The binder covers a mostly helical surface of cytochrome c oxidase assembly protein subunit 17 from leotiomyceta, where exposed hydrophobic side chains lie beside charged ones.

Target sequence: MSSASIQLPSTSSAAIAAPPKSESKPKPCCVCKEEKAIRDECMLFSKSNDAQKDCATTIDKYKSCMASFGFNLP

The starting binder is a 122-residue nanobody: AVQLQASGGGFVQPGGSLRLSCAASGFTDNISIDGWFRQAPGKEREFVSYIYVSDGATYYEDSVKGRFTISRDNSKNTVYLQMNSLRAEDTATYYCAAVAQDEDTFGVEYYWGQGTQVTVSS

The predicted pose of the binder on its target:
């Protein structure tokens, strides 16, 4: 019953709280702020020599959010 | 790239005060978080404090709350750690760190400064 299976990677939910797609020109600075904050905090507290790997999930979530606004990160 | 230079360490008596500085250079406009960590000999590195550049929100490890204050001068790209009521257990090498976003790829970068030694001893 919970279509709000939220931001899990395997979600089939249409309940993702992304804004409606728009022809306006959103700025990279101004979207996905929550996902960016979670990624940046993960990076700060990484204890390994490979923080990118330690934080891969949060990095991927940020990339996915940015892609929904047309910003395709490598 | 961001380069970090920590300074301000030294010898101080218990109850004393010290102010650490960490100056950032390079492409500092992309820094989102500045932080301080410390490591005593034979111990794991521990979190001390961090500050968000965008809104100035601050966070502290419980053992330093009320004694340490983090602040940032955005015009100088310098983060400070004001340490008051110092105790022997605060003796450590203090490291600054920064998290930044690459302007072209939007990828995340993590930077450490050189440490500065703080010794609290009578």
């Amino acid at each position: 019953m919970s279509s709000a299976s939220i931001q899990l990677p395997s979600t089939s939910s249409a309940a993702i709280a992304a804004p409606p797609k728009s022809e306006s020109k959103p700025k990279p600075c101004c979207v996905c702020k929550e996902e960016k904050a979670i990624r940046d905090e993960c990076m700060l507290f990484s204890k390994s020599n490979d923080a990118q790997k330690d934080c891969a999930t949060t990095i991927d979530k940020y990339k996915s959010c940015m892609a929904s606004f047309g910003f395709n990160l490598p | 790239a961001v380069q970090l230079q920590a300074s301000g360490g030294g010898f101080v008596q218990p109850g004393g005060s010290l102010r650490l500085s960490c100056a950032a250079s390079g492409f500092t406009d992309n820094i989102s978080i500045d932080g301080w960590f410390r490591q005593a000999p034979g111990k794991e590195r521990e979190f001390v404090s961090y500050i968000y550049v965008s809104d100035g929100a601050t966070y502290y490890e419980d053992s330093v709350k009320g004694r340490f204050t983090i602040s940032r001068d955005n015009s100088k790209n310098t983060v400070y750690l004001q340490m008051n009521s110092l105790r022997a257990e605060d003796t450590a090498t203090y490291y600054c760190a920064a998290v930044a976003q690459d302007e072209d790829t939007f990828g995340v970068e993590y930077y450490w400064g050189q440490g500065t030694q703080v010794t609290v001893s009578s």

None of these binders has been made or assayed; all structures and outcomes are computed. Numbering runs sequentially along each chain, without an antibody scheme.

At the start, the binder's framework residues Phe37 and Phe47 cover the target's Leu44 and Phe45 patch. Its CDR1 and CDR2 loops meet the target's acidic Asp40 and Glu41, while CDR3 stretches across target Arg39 and Met43 to Leu73 and Pro74. Each mutant is built from, and compared with, the best design so far, called the reference.

## Mutant 1: I33L

Binder Ile33, in CDR1, rests against target Asp40, Glu41 and Leu44. Should I33L be considered a downgrade?

Result: No, it is predicted to be a lateral move, and the reference stays. Leucine keeps target Asp40 and Leu44 but loses Glu41, which suggests that this last contact matters little.

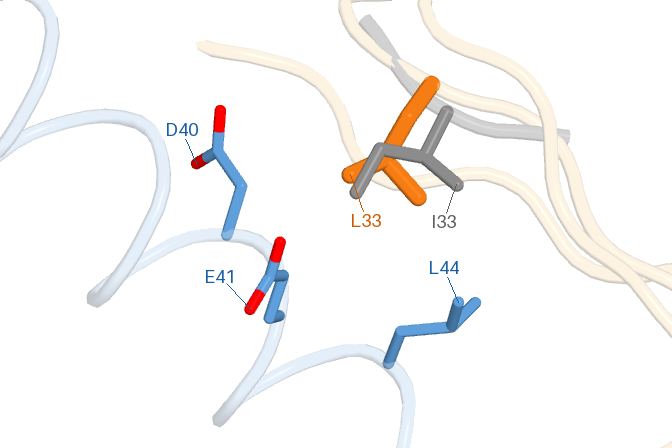
I33L beside target Asp40, Glu41 and Leu44, with the old side chain gray, the new one orange and target residues blue. Each close-up shows one of several predicted models, with close polar atoms joined by dashes; the text counts only contacts that most of the models share.

## Mutant 2: S54G, F106H

Binder Ser54, in CDR2, has no lasting contact. Binder Phe106, in CDR3, touches target Pro28 and Leu73 and makes a backbone hydrogen bond to Arg39. Does this mutant bind better or worse?

Result: Worse; predicted binding drops. No reliable pose emerges, so contacts cannot show which edit is responsible.

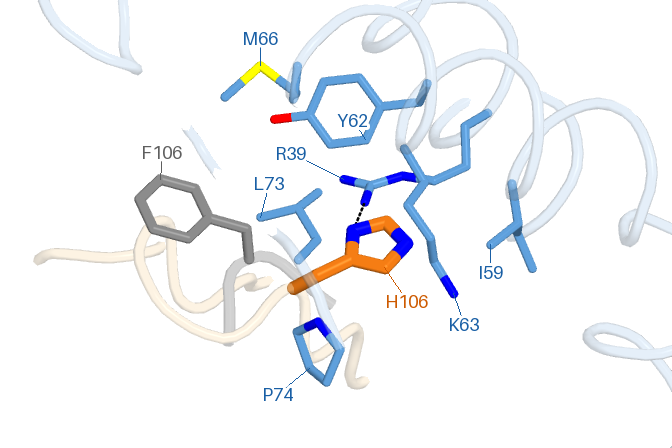
F106H among target Arg39, Tyr62, Leu73 and Pro74.

## Mutant 3: F106D, V108Q

Near Phe106 in CDR3, binder Val108 lies against target Arg39, Met43 and Ile59, with a backbone hydrogen bond to Gln52. Would you expect two polar replacements to help?

Result: No, they should hinder engagement. The binder's placement is uncertain, but removing two hydrophobic side chains plausibly weakens the loop's packing.

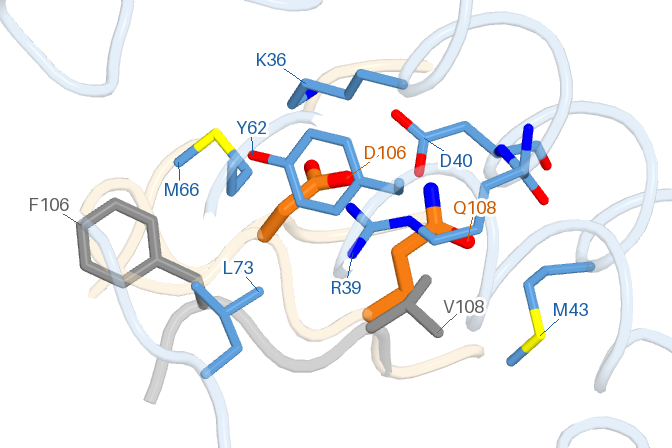
F106D and V108Q overlaid on the reference pose, near target Arg39, Met43 and Leu73.

## Mutant 4: S32R

Binder Ser32, in CDR1, hydrogen-bonds to target Asp40. Is a mutant with a long, positive arginine here going to bind worse?

Result: Yes, worse in the prediction, with no dependable pose. Offering the target's aspartate an opposite charge is apparently not enough in this design.

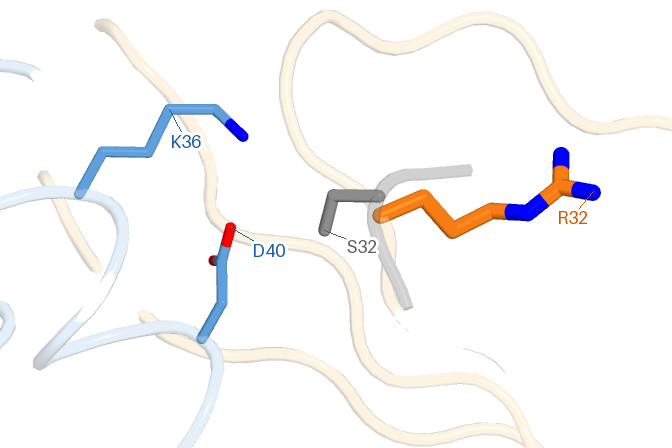
S32R overlaid on the reference pose, beside target Lys36 and Asp40.

## Mutant 5: Y52W, F106D

Binder Tyr52, in CDR2, touches and hydrogen-bonds to target Glu41, while binder Phe106 meets target Pro28 and Leu73. Is this pair of edits a downgrade?

Result: Yes, a predicted downgrade, with the pose unresolved. Losing the tyrosine hydroxyl or putting a charge among hydrophobic neighbours could each contribute.

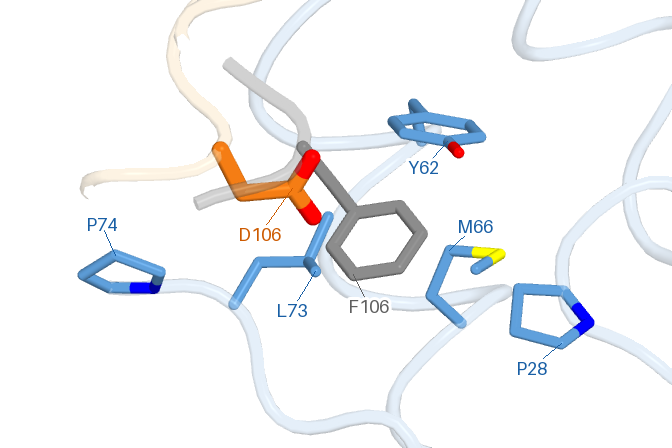
F106D near target Pro28, Tyr62, Met66 and Leu73.

## Mutant 6: S32H, Q101E, F106G

Binder Gln101, in CDR3, hydrogen-bonds to target Arg39 and Tyr62. The other edits replace the serine bonded to target Asp40 and the ring against target Leu73. Should the three help engagement?

Result: No, they are expected to hinder it. Glycine may loosen CDR3, but without a trustworthy pose the cause stays open.

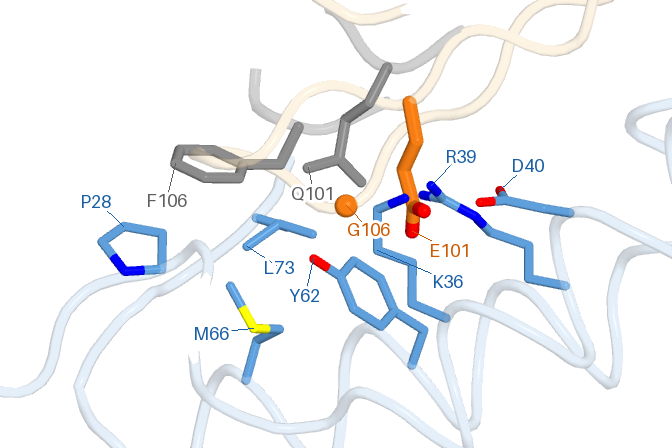
F106G and Q101E superimposed on the reference pose, near target Arg39, Tyr62 and Leu73.

## Mutant 7: S32L, F106G

S32L removes the binder hydroxyl that bonds to target Asp40, and F106G removes the ring touching target Pro28 and Leu73. If you ordered this mutant, would you expect better or worse binding?

Result: Worse; computed binding falls, and no clear pose forms. Either lost interaction could account for it.

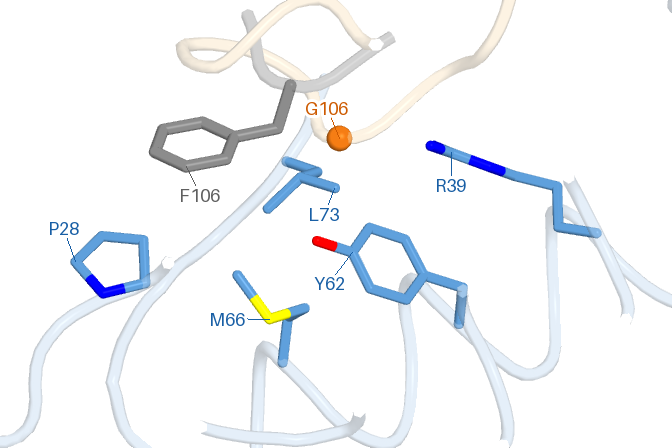
F106G overlaid on the reference pose, near target Pro28, Arg39 and Leu73.

## Mutant 8: V99F, F106Y, Y110I

In CDR3, binder Val99 touches target Asp40, Met43 and Leu44, and binder Tyr110 shares the last two. Both are replaced, and the ring by target Leu73 gains a hydroxyl. Will binding suffer?

Result: Yes, it is modelled as worse, with no settled placement. Phenylalanine may crowd the valine's space, though that edit is not isolated.

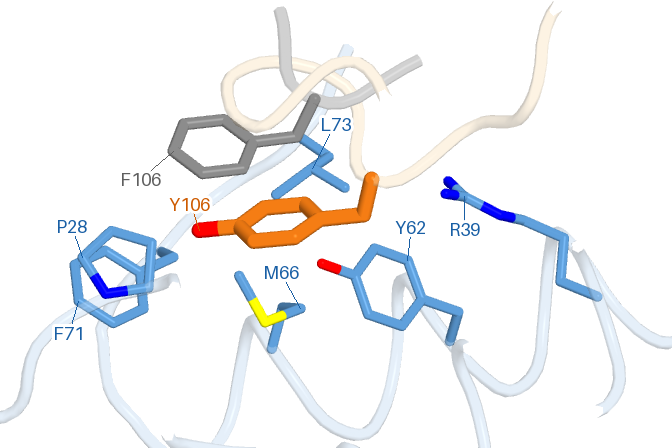
F106Y superimposed on the reference pose, near target Pro28, Tyr62, Phe71 and Leu73.

## Mutant 9: Y110L

Besides touching target Met43 and Leu44, binder Tyr110 hydrogen-bonds to that leucine's backbone. Should Y110L count as a downgrade?

Result: No, it is a large predicted upgrade and becomes the reference. Binder Leu110 gives up the hydrogen bond but keeps both hydrophobic partners, and binder Glu109 gains a hydrogen bond to target Gln52. The smaller side chain probably lets CDR3 settle more comfortably.

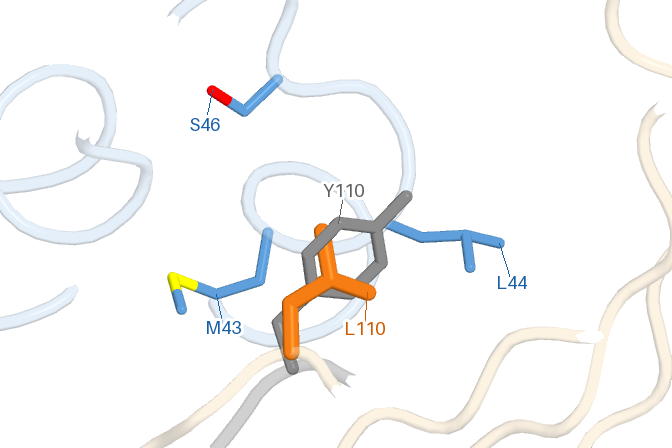
Y110L beside target Met43, Leu44 and Ser46.

## Mutant 10: I33F, A97L, F106Y

Binder Ile33 still meets target Asp40, Glu41 and Leu44. In CDR3, Ala97 grazes target Leu44, and binder Phe106 now lacks a consistent contact. With all three enlarged, does the mutant bind the target better or worse than the reference?

Result: Far worse, by prediction. There is no credible pose to inspect, although crowding around target Leu44 is one possibility.

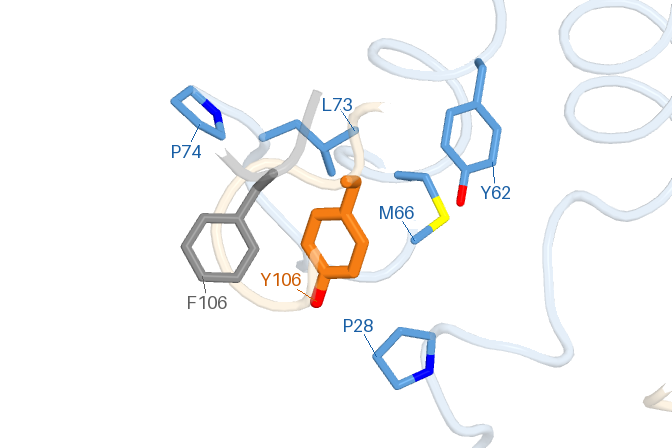
F106Y among target Pro28, Tyr62, Leu73 and Pro74.

## Mutant 11: Y50E, A97S, L110N

Binder Tyr50, in CDR2, hydrogen-bonds to target Glu41 and lies against it, Leu44 and Phe45. Binder Ala97 brushes target Leu44, and binder Leu110 covers target Met43 and Leu44. Would these polar replacements help?

Result: No, they should greatly hinder engagement, and the pose is uncertain. Likely costs include lost hydrophobic cover and a negative charge facing target Glu41.

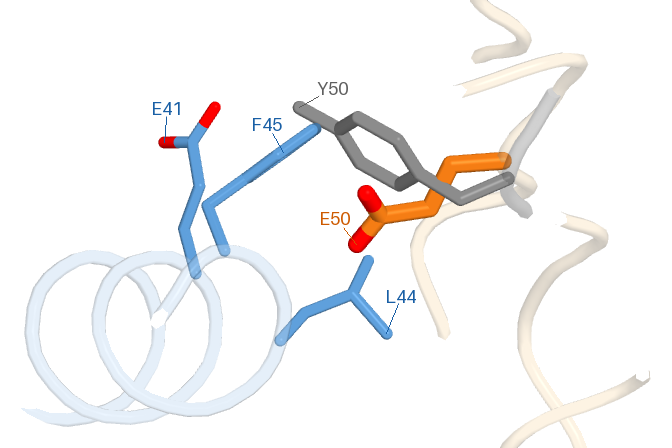
Y50E overlaid on the reference pose, beside target Glu41, Leu44 and Phe45.

## Mutant 12: S32R, I33L, F106H

Binder Ser32 bonds to target Asp40, binder Ile33 touches target Asp40, Glu41 and Leu44, and binder Phe106 has no stable partner. Is this combination going to bind worse?

Result: No, it is predicted to bind better, and all three edits carry forward. Binder Arg32 forms a salt bridge with target Asp40 and touches Lys36, despite the like charges of target Lys36 and Arg39. Binder Leu33 keeps target Asp40 and Leu44. Binder His106 nestles against target Tyr62 and Leu73, with a hydrogen bond to Tyr62 and a backbone one to Arg39.

Each edit has appeared earlier without a gain, so the benefit may depend on their combination or on binder Leu110.

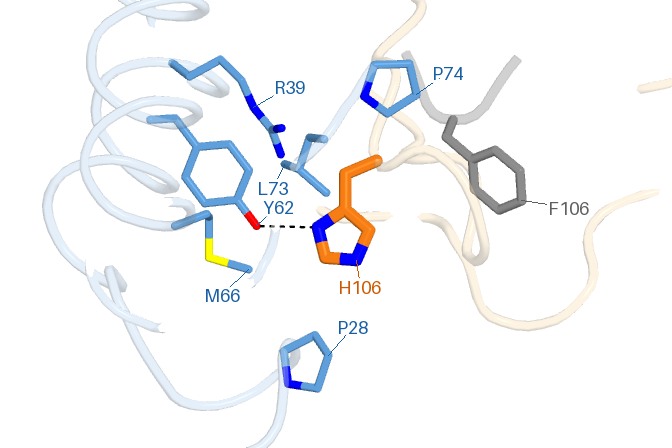
F106H near target Arg39, Tyr62 and Leu73.

## Mutant 13: H106M

Binder His106 engages target Arg39, Tyr62 and Leu73. Is a flexible, nonpolar methionine a downgrade?

Result: Yes, a computed downgrade. The backbone bond to target Arg39 and contact with Leu73 survive, but both interactions with Tyr62 vanish. A ring that can hydrogen-bond seems to suit that tyrosine better.

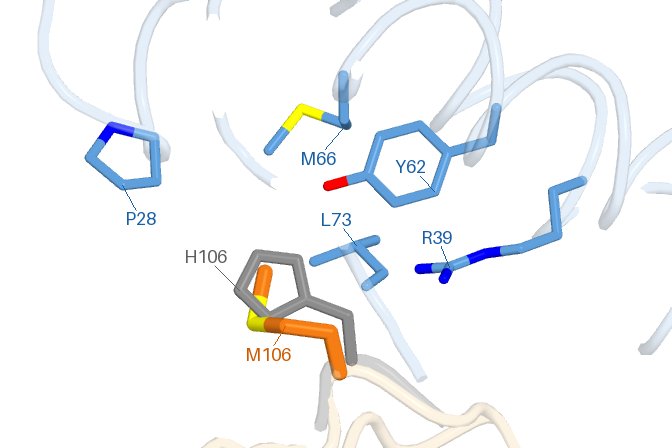
H106M beside target Arg39, Tyr62 and Leu73.

## Mutant 14: Q101R

Binder Gln101 now hydrogen-bonds only to target Arg39. Suppose you are considering ordering Q101R: does it bind better or worse?

Result: Much worse; predicted binding drops sharply, leaving no reliable pose. Arginine cannot accept a hydrogen bond as glutamine does, and it probably repels the target's arginine.

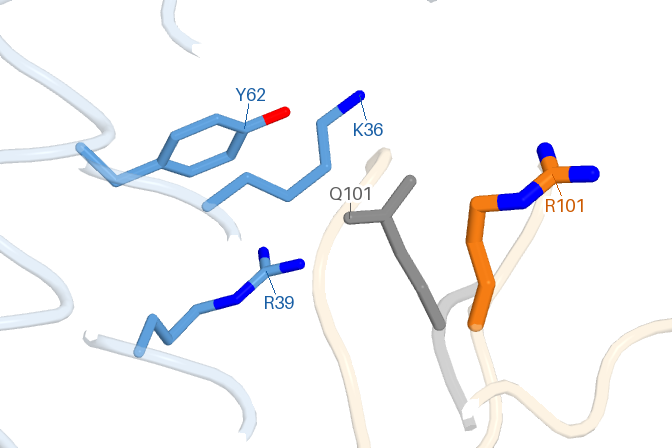
Q101R near target Lys36, Arg39 and Tyr62.

## Mutant 15: Q101M

Methionine is uncharged and close in size to binder Gln101, the partner of target Arg39. Would you expect it to help?

Result: No, it should hinder engagement severely. The hydrogen bond is gone. Binder Met101 and His106 touch target Pro74, binder Tyr52 touches target Asp40, and binder Arg32 leaves target Lys36 and Arg39. Together with Q101R, this points to the glutamine's hydrogen bond as important.

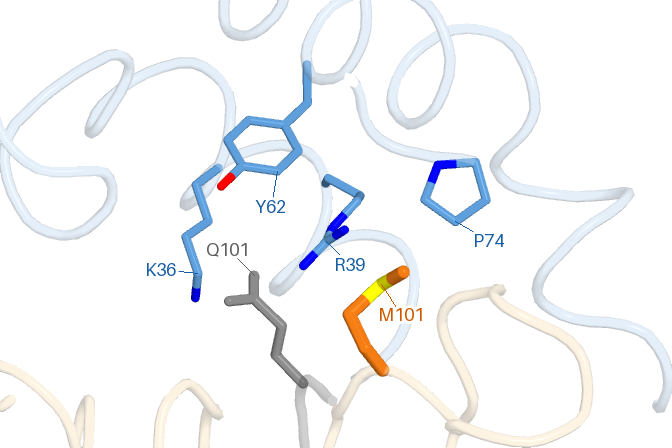
Q101M among target Lys36, Arg39, Tyr62 and Pro74.

## Mutant 16: L33Y, Y50F, Y52M

Binder Leu33 sits against target Asp40 and Leu44, while binder Tyr50 and Tyr52 both hydrogen-bond to target Glu41. Is this mutant going to bind worse?

Result: Yes, far worse as modelled, with no convincing pose. Losing both hydroxyls may leave target Glu41 without a partner, and the bulkier CDR1 residue may fit poorly.

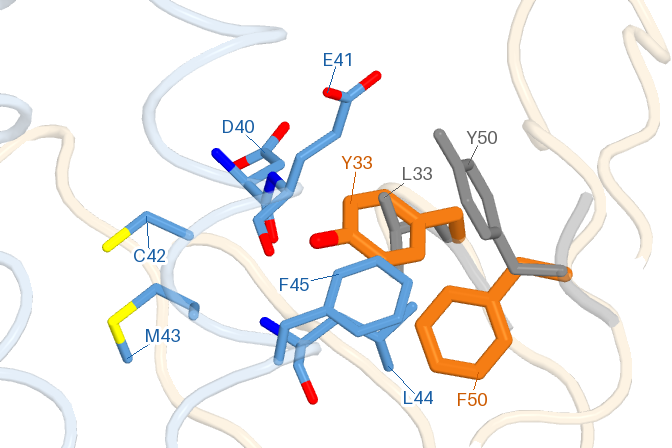
L33Y and Y50F overlaid on the reference pose, along target Asp40, Glu41, Leu44 and Phe45.

## Mutant 17: D34E, Y52S

Binder Asp34, in CDR1, makes no regular contact, whereas binder Tyr52 touches and hydrogen-bonds to target Glu41. Should we regard this mutant as a downgrade?

Result: No, it is a predicted upgrade, and both edits join the reference. Neither new residue holds a steady contact, so the contacts do not explain the gain. Binder Tyr50 still bonds to target Glu41, which may make the second tyrosine dispensable.

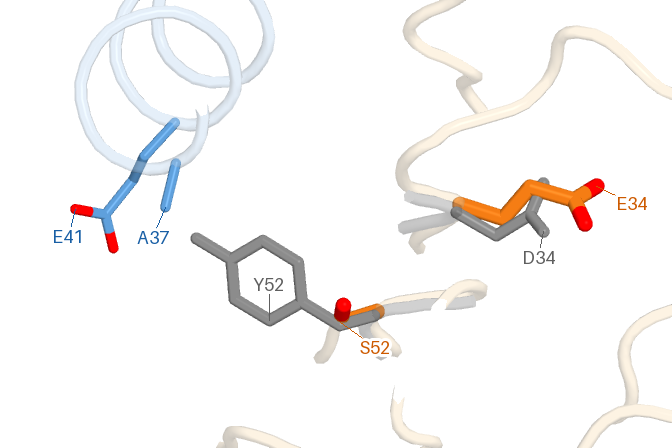
Y52S and D34E with target Ala37 and Glu41.

## Mutant 18: T105A

Binder Thr105, in CDR3, leans on target Pro74. You are deciding whether to order the mutant with alanine here: does it bind more or less tightly than the reference?

Result: Far less tightly; computed binding falls steeply. Alanine only skims target Pro74, and binder His106 loses its backbone bond to target Arg39 and both interactions with Tyr62. Threonine appears to hold its neighbour in position.

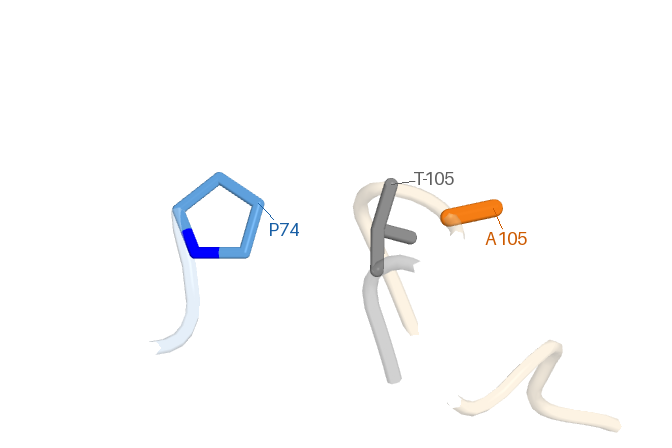
T105A beside target Pro74.

## Mutant 19: E109S

Binder Glu109, in CDR3, hydrogen-bonds to target Gln52. Would a short serine help the binder engage?

Result: No, predicted engagement seems unaffected, and the reference stays. Serine makes only glancing contact with target Met43 and Gln52. The lost bond thus seems minor, and is unlikely to explain the gain from Y110L by itself.

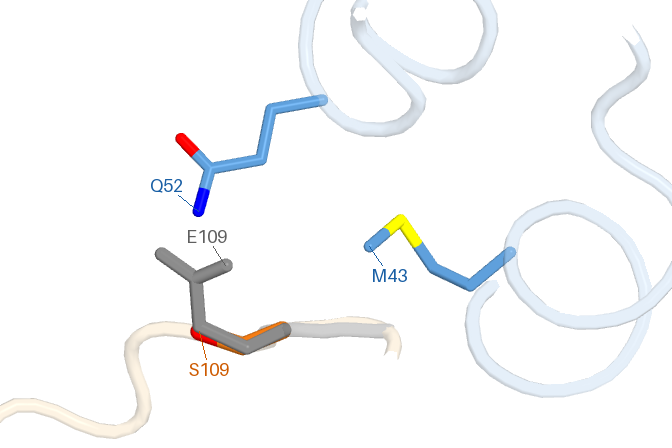
E109S near target Met43 and Gln52.

## What the target asks of a binder

The best design is mutant 17, which carries S32R, I33L, D34E, Y52S, F106H and Y110L. It is predicted to bind far better than the start, with a confidently modelled interface.

Final sequence: AVQLQASGGGFVQPGGSLRLSCAASGFTDNIRLEGWFRQAPGKEREFVSYISVSDGATYYEDSVKGRFTISRDNSKNTVYLQMNSLRAEDTATYYCAAVAQDEDTHGVELYWGQGTQVTVSS

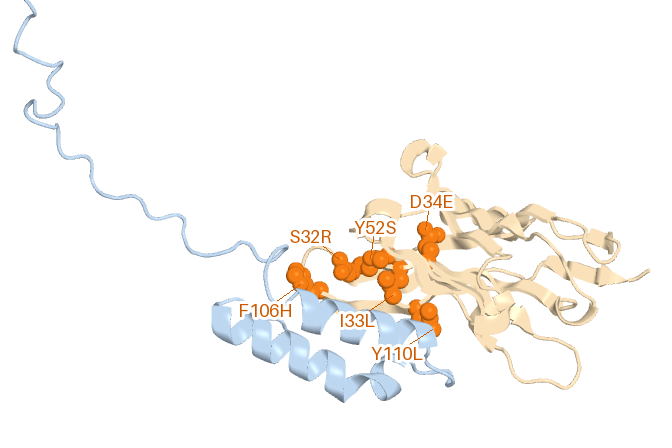
The whole final complex, with the target pale blue, the binder pale orange and side chains that differ from the start as orange spheres.

The predictions favor hydrophobic cover over target Met43, Leu44 and Phe45. Binder Leu33, Val99, Val108 and Leu110 supply aliphatic side chains, alongside the rings of Tyr50 and the unedited Phe37 and Phe47. Leucine in place of tyrosine at binder position 110 is the only gain traced to a single edit.

Around that patch, they favor well-placed polar partners: binder Gln101 for target Arg39, and binder His106 for target Tyr62, apparently supported by binder Thr105. Binder Tyr50 offers a hydroxyl to target Glu41. Binder Arg32 pairs with target Asp40, though it appears in an improvement only alongside other edits.

They argue against arginine or methionine at binder position 101, alanine at 105 and methionine at 106. More tentatively, since those edits come in groups, they disfavor bulky rings at binder positions 33 and 99, acids at 50 and 106, glycine at 106, and polar side chains at 108 and 110.